The target is a beta/gamma crystallin from Alphaproteobacteria.

Target sequence: MMRRLLAVVLSLAAGEVAAQETSFLLINGTAYPISQLAVSESDFNFWTPNVLRPPPIKAGERRQVTFNAPTTYCQADLQVGFADGGQPAVWRNLNLCTLSKIKLVYDRMTGMTTASYDD

Starting binder: MSEEDKEAIEEVKYATLAGLYAALKEYQRLVKEETDPEIREELREVYVEIGETAYKRFGYIFKEIQ

Predicted starting complex, target first:
Amino acid sequence: MMRRLLAVVLSLAAGEVAAQETSFLLINGTAYPISQLAVSESDFNFWTPNVLRPPPIKAGERRQVTFNAPTTYCQADLQVGFADGGQPAVWRNLNLCTLSKIKLVYDRMTGMTTASYDD
Amino acid sequence: MSEEDKEAIEEVKYATLAGLYAALKEYQRLVKEETDPEIREELREVYVEIGETAYKRFGYIFKEIQ
Repeated sequence: MMRRLLAVVLSLAAGEVAAQETSFLLINGTAYPISQLAVSESDFNFWTPNVLRPPPIKAGERRQVTFNAPTTYCQADLQVGFADGGQPAVWRNLNLCTLSKIKLVYDRMTGMTTASYDD
Repeated sequence: MSEEDKEAIEEVKYATLAGLYAALKEYQRLVKEETDPEIREELREVYVEIGETAYKRFGYIFKEIQ
């Protein structure tokens, strides 16, 4: 039975893909302290380790976030963990190629996540 | 797992983060497009091995696309 594995591995070897340092200002517009942040390209589910360092980002606080991404994320999801042990939340389809500032808004009662970029 | 699969997995041990990412994207596509369930499972096994390598070497968590 023929395998197609070798063609994909050659694609690995043939492509030069550079890791990208990605940075943006995160504004915690939720009511909860943010202790964990993972990033993935949208719909791919390949999540970074936690990119935040202690202490948690308090409600209303802002922090510059920098991490190495495996590619440029022009459509990305943010998964957030909270220091109070509450349910994590996900913001989807954010353009980290063009946005330098992202305010996260979250209603834990409804589960609604909203992002604002104009502050 | 075939000898070709074993050789490919050995090559991913030395790939950069960007290279592993590209491989995972390609395997995600191949698994989704494959109609022969035996071949699809073999592709998925390689995909899982690449994801485990990404976790061990870089701490990235990759969820299966099933």

All structures and binding outcomes here are computed predictions, and none has been measured experimentally.

## Design 1: Y27W

Tyr27, in the binder's second helix, only grazes target Leu5. Is the Y27W variant predicted to be a poorer binder than the starting design?

Result: No, it is predicted to be about equivalent, so the starting sequence remains the working design. The larger tryptophan ring rests against target Leu5, but this added contact apparently contributes little.

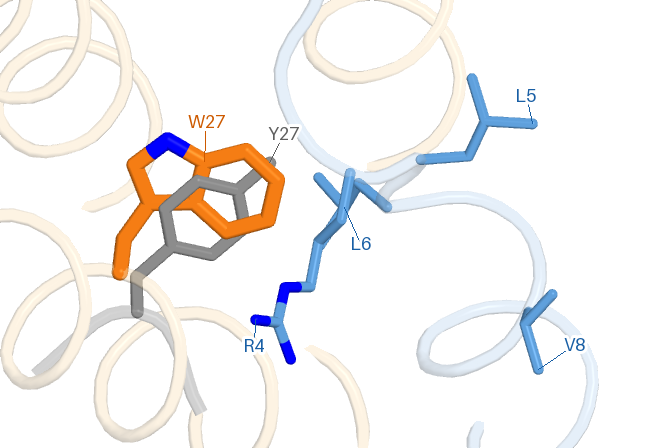
Y27W near target Arg4, Leu5, Leu6 and Val8, with the old side chain gray, the new one orange and target residues blue. The close-ups each come from a single predicted structure, whose polar contacts are dashed; some don't hold up in repeat predictions, and the text doesn't count them.

## Design 2: K25L/V46A

Binder Lys25, in helix 2, forms a salt bridge with target Glu41 and lies against target Phe44. Binder Val46, in helix 3, has no consistent target contact. Would K25L/V46A likely compromise the binder's hold?

Result: Yes, a weaker hold is predicted, and both substitutions are dropped. The variant cannot be placed reliably on the target. Leucine cannot form the salt bridge, which may explain the loss, though shrinking Val46 could also loosen the binder's fold.

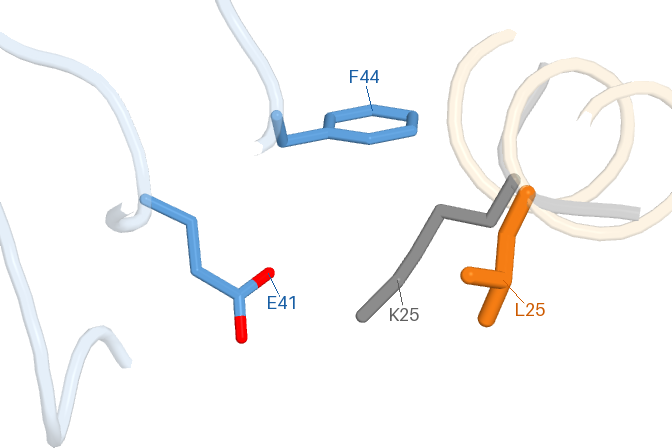
K25L overlaid on the earlier pose, beside target Glu41 and Phe44.

## Design 3: L24E/Y60K

Binder Leu24, in helix 2, touches target Phe44 and Phe46. Tyr60, in the binder's final loop, covers target Phe46, Trp47, Thr48, Pro49 and Pro70 and hydrogen-bonds to the backbone of target Asn68. Is L24E/Y60K expected to be affinity-enhancing, affinity-reducing or affinity-neutral?

Result: Affinity-reducing, by prediction, so the working design stands. No dependable binding arrangement emerges. Both substitutions bring charge to a largely nonpolar surface, where shedding water is probably costly, and either could be responsible.

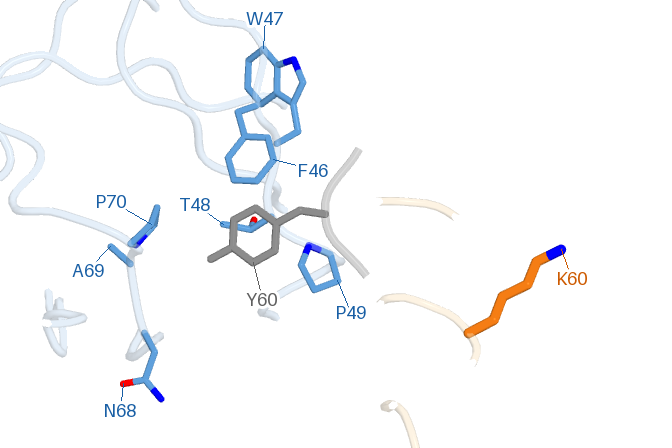
Y60K overlaid on the earlier pose, with target Phe46, Trp47, Pro49, Asn68 and Pro70.

## Design 4: D5E/A18Q

Binder Asp5, in helix 1, makes a salt bridge with target Arg3, while binder Ala18, in helix 2, touches target Val17. Can you tell whether D5E/A18Q damages the modelled interface?

Result: No, predicted binding benefits, and this becomes the working design. The binder repositions, with Gln18 against target Pro70 and Glu5 lacking a regular partner. Binder Tyr14 gains contact with target Asn68, while binder Tyr60 loses its hydrogen bond there. Glutamine's longer reach may help, although the two substitutions are not tested separately.

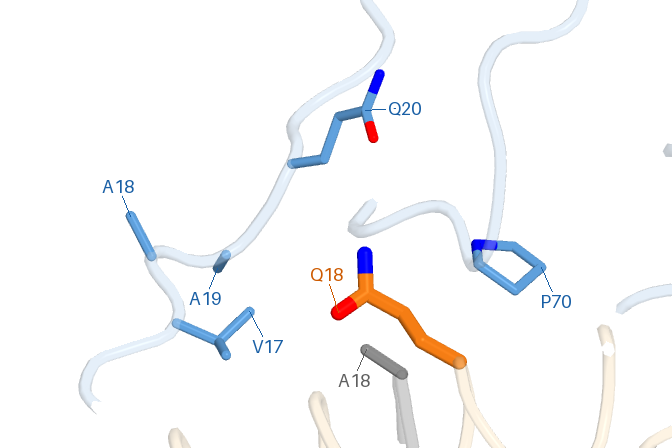
A18Q with target Val17, Ala18, Ala19, Gln20 and Pro70.

## Design 5: Q28F/K63E

Binder Gln28, in helix 2, lies against target Phe44. Lys63, in the binder's final loop, touches target Asn45, and their backbones share a hydrogen bond. What does Q28F/K63E do to predicted binding?

Result: It enhances predicted binding, and both substitutions are carried forward. Phe28 keeps the contact with target Phe44. Glu63 still touches target Asn45, now with a side-chain hydrogen bond in place of the backbone pairing, and binder Lys25 adds packing against target Glu41. Two aromatic rings meeting could explain the gain, as could glutamate's ability to accept hydrogen bonds.

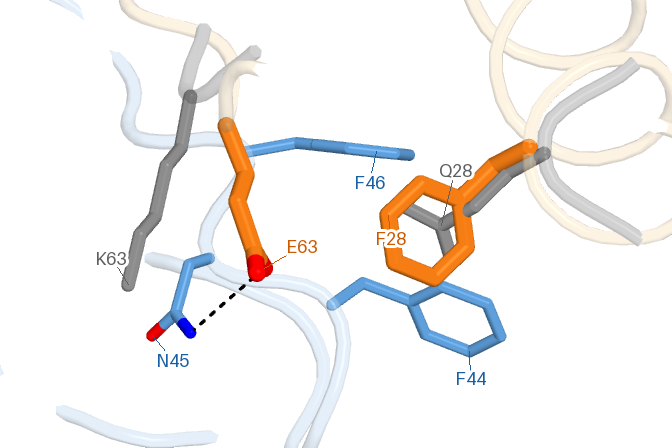
Q28F and K63E with target Phe44, Asn45 and Phe46, the old binder overlaid on the new pose.

## Design 6: Y47W

Binder Tyr47, in helix 3, makes no sustained contact with the target. Is the Y47W variant predicted to bind more poorly than the working design?

Result: Yes, predicted binding is far poorer, and tyrosine stays. The variant has no reliable placement, so contacts do not explain the loss. Perhaps the bulkier ring disturbs how the binder's helices fit together.

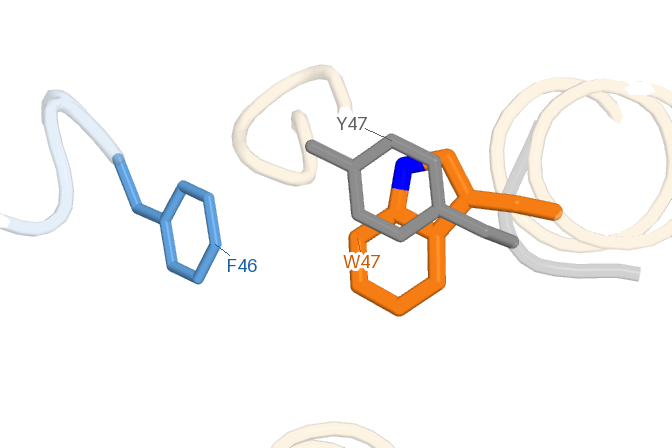
Y47W overlaid on the earlier pose, near target Phe46.

## Design 7: E5A/Q18R

Binder Glu5 has no regular target partner, and binder Gln18 rests on target Pro70. Would E5A/Q18R be expected to loosen the binder's hold?

Result: Yes, the predicted hold weakens, and neither substitution is kept. Ala5 remains unengaged, and Arg18 still meets target Pro70 in an altered pose. Binder Tyr14 loses hydrogen bonds to the backbones of target Gln20 and Ala69. Binder Tyr14 and Tyr60 gain hydrogen bonds to target Asn68, and binder Leu17 reaches target Phe46. This mixed exchange offers no clear cause, though arginine's size and charge may suit the site less well.

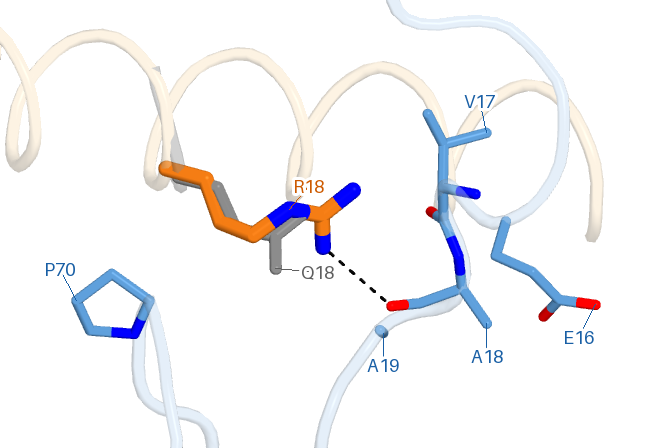
Q18R with target Glu16, Val17 and Pro70, the old binder overlaid on the new pose.

## Design 8: A8V/I61V

Binder Ala8, in helix 1, has no lasting target contact. Ile61, in the binder's final loop, shares a backbone hydrogen bond with target Trp47. How would you categorise A8V/I61V: as enhancing, reducing or neutral for predicted affinity?

Result: Affinity-enhancing in the prediction, and both substitutions enter the working design. Binder Val61 preserves the backbone bond, and binder Val8 brushes target Val8, Val9 and Leu12. As the binder moves, its Glu26 meets target Val8 and its Tyr14 loses contacts with target Ala19, Gln20 and Asn68. Extra nonpolar contact may help, but neither substitution can be credited alone.

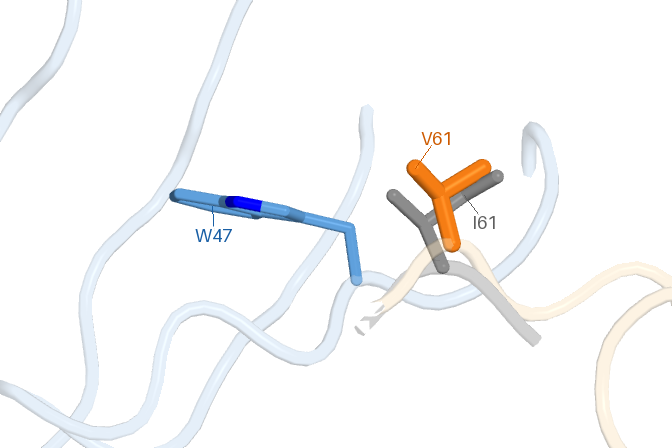
I61V beside target Trp47, the old binder overlaid on the new pose.

## Design 9: Y21G/E26I

In binder helix 2, Tyr21 hydrogen-bonds to target Glu41 and nestles among target Phe44, Phe46, Pro70 and Thr71. Binder Glu26 touches target Val8. Can you say whether Y21G/E26I harms the modelled interface?

Result: Yes, predicted binding suffers, and the pair is discarded. Gly21 only skims the four residues that surrounded the ring, and Ile26 has no consistent partner. In the changed pose, binder Tyr14 gains contacts with target Asn68 and Ala69. Losing the ring and its hydrogen bond is the likelier cause, though E26I may contribute.

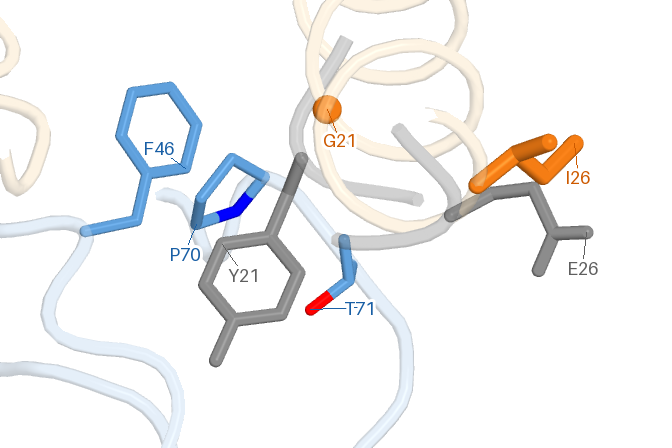
Y21G and E26I with target Phe46, Pro70 and Thr71, the old binder overlaid on the new pose.

## Design 10: F28Y/Y60N

Binder Phe28 meets target Phe44, and binder Tyr60 spans target Phe46 through Pro49, plus Pro70. How does F28Y/Y60N affect predicted binding?

Result: It greatly impairs predicted binding, and the working design is unchanged. The bound arrangement becomes uncertain. Asparagine is probably too small and polar to replace the broad ring, consistent with the loss in the design containing Y60K. Both tests include a second substitution, however, and here the added hydroxyl at binder position 28 could matter.

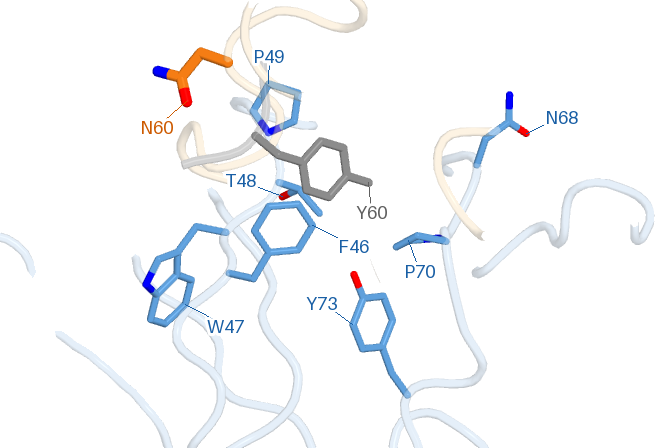
Y60N overlaid on the earlier pose, with target Phe46, Trp47, Thr48, Pro49 and Pro70.

## Design 11: F62A

Phe62, in the binder's final loop, leans on target Phe46. Is the F62A variant expected to be a poorer binder than the working design?

Result: No, it is predicted to be roughly equivalent, and Phe62 is retained. Ala62 still touches target Phe46. The binder resettles, bringing its Leu17 onto target Phe46 and its Tyr47 and Glu63 onto target Phe44, which may compensate for the missing ring.

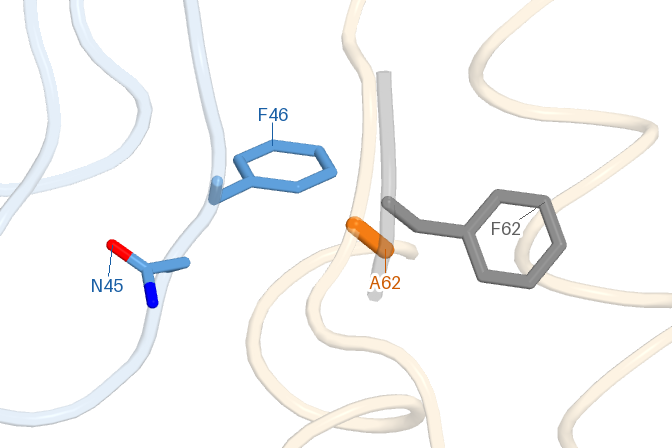
F62A beside target Asn45 and Phe46.

## Design 12: Y21K/E42Y

Binder Tyr21 bonds to target Glu41 and sits among target Phe44, Phe46, Pro70 and Thr71. Binder Glu42, in helix 3, just reaches target Met1. Would Y21K/E42Y likely compromise the hold on the target?

Result: Yes, a much weaker hold is predicted, and neither substitution survives. No trustworthy placement is found. Lysine, like glycine earlier, lacks the flat aromatic face that this site seems to prefer, and it adds charge among nonpolar groups. An effect of E42Y cannot be excluded.

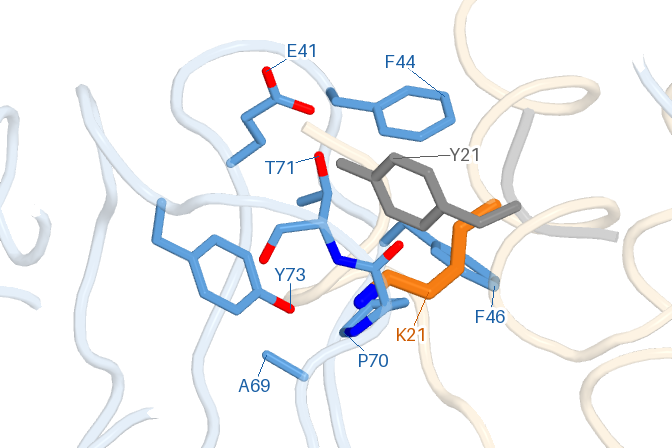
Y21K overlaid on the earlier pose, with target Glu41, Phe44, Phe46, Pro70 and Thr71.

## Design 13: A23T

Binder Ala23, in helix 2, contacts target Leu12. Would you expect A23T to be affinity-enhancing, affinity-reducing or affinity-neutral?

Result: Affinity-enhancing, as computed, and Thr23 joins the working design. Threonine itself makes no persistent target contact. The pose changes, with binder Gln18 gaining target Val17 and binder Glu26 leaving target Val8. The benefit may therefore be indirect, arising from how the helix is seated.

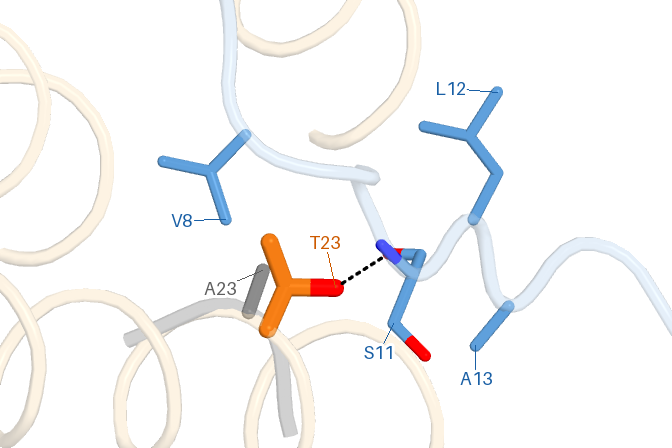
A23T with target Val8, Ser11, Leu12 and Ala13.

## Design 14: E63L

Binder Glu63 now lies against target Asn45 with both backbone and side-chain hydrogen bonds. Can you tell whether E63L damages the modelled interface?

Result: Yes, predicted binding suffers greatly, so glutamate stays. Leu63 keeps the packing and backbone bond, but the side-chain bond disappears. The binder also moves, separating its Gln18 from target Val17. This single substitution suggests that polar pairing with target Asn45 matters, which also fits the earlier gain with Q28F/K63E.

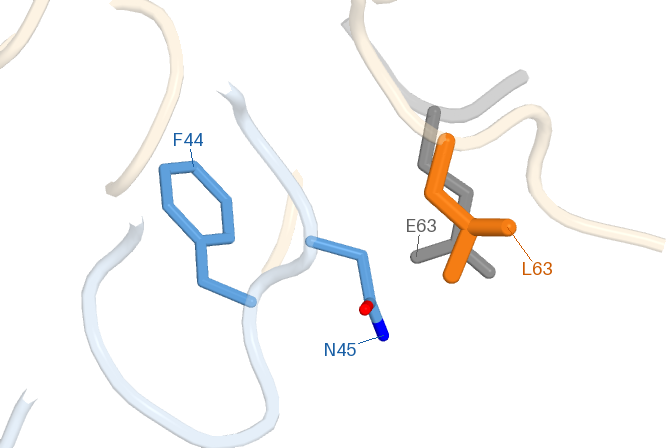
E63L beside target Phe44 and Asn45.

## Design 15: V8I/L30F

Binder Val8 now rests on target Leu10, while binder Leu30, in helix 2, has no regular target partner. What does V8I/L30F do to computed binding?

Result: It severely impairs computed binding, and both substitutions are set aside. Neither new side chain engages the target consistently. The binder slides, gaining contacts with target Val17, Ala19 and Glu41, but its Tyr21 and Leu24 lose target Phe44 and its Ala54 loses target Phe46. Added bulk at either position may unseat it from these two rings.

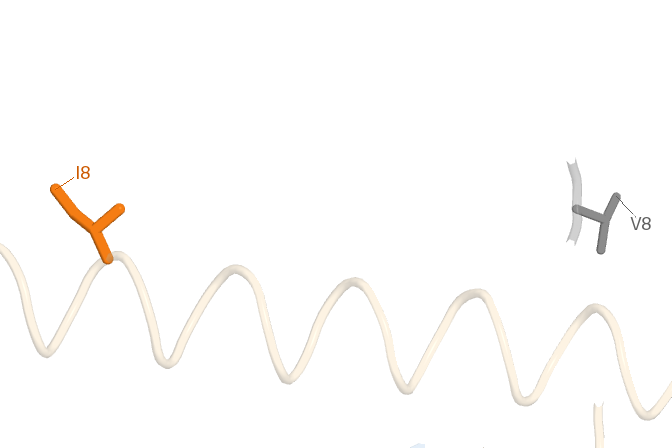
V8I, the old binder overlaid on the new pose, with no target residue near enough to draw.

## Design 16: G19F/A54D

Binder Gly19, in helix 2, has no sustained target contact, and binder Ala54, in helix 3, sits against target Phe46. Is G19F/A54D predicted to give a poorer binder than the working design?

Result: Yes, a far poorer binder is predicted, and the working design stands. The variant's position on the target is unresolved. Aspartate probably fits badly against a nonpolar ring, while phenylalanine may crowd the space around binder position 19.

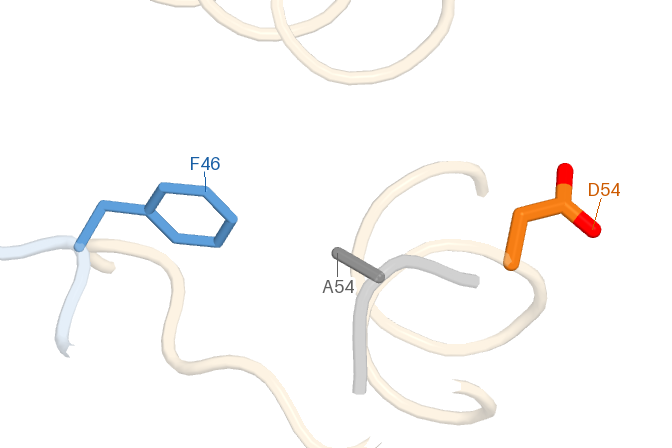
A54D overlaid on the earlier pose, beside target Phe46.

## What the target wants from a binder

The best overall is design 13, which carries D5E/A8V/A18Q/A23T/Q28F/I61V/K63E and is predicted to bind far better than the start, with a confidently modelled interface.

Final binder: MSEEEKEVIEEVKYATLQGLYATLKEYFRLVKEETDPEIREELREVYVEIGETAYKRFGYVFEEIQ

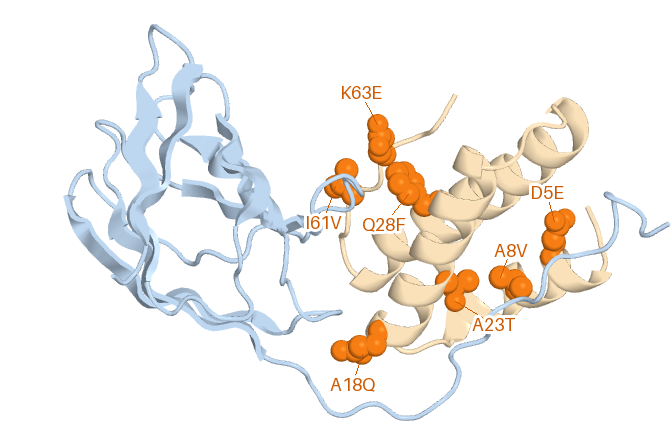
The final complex, with the target pale blue, the binder pale orange and side chains that differ from the start as orange spheres.

The predictions favor nonpolar cover for target Phe44, Phe46 and Pro70. The binder supplies broad aromatic rings at Tyr21 and Tyr60, supported by Leu17, Leu24, Phe28 and the small Ala54. Much of this evidence comes from paired substitutions, so individual preferences remain inferences.

Around that patch, they favor matched polar groups: binder Tyr21 and Lys25 with target Glu41, binder Gln18 with the backbone of target Ala69, and especially binder Glu63 with target Asn45. Binder Val61 adds a backbone bond to target Trp47, binder Val8 meets target Leu10, and binder Thr23 appears to help indirectly.

The predictions argue against small or charged replacements for binder Tyr21 and Tyr60, charge at binder positions 24 and 54, and leucine at 63. Extra bulk outside the main contacts also deserves caution: tryptophan brings no clear gain at binder position 27 and a large predicted loss at 47.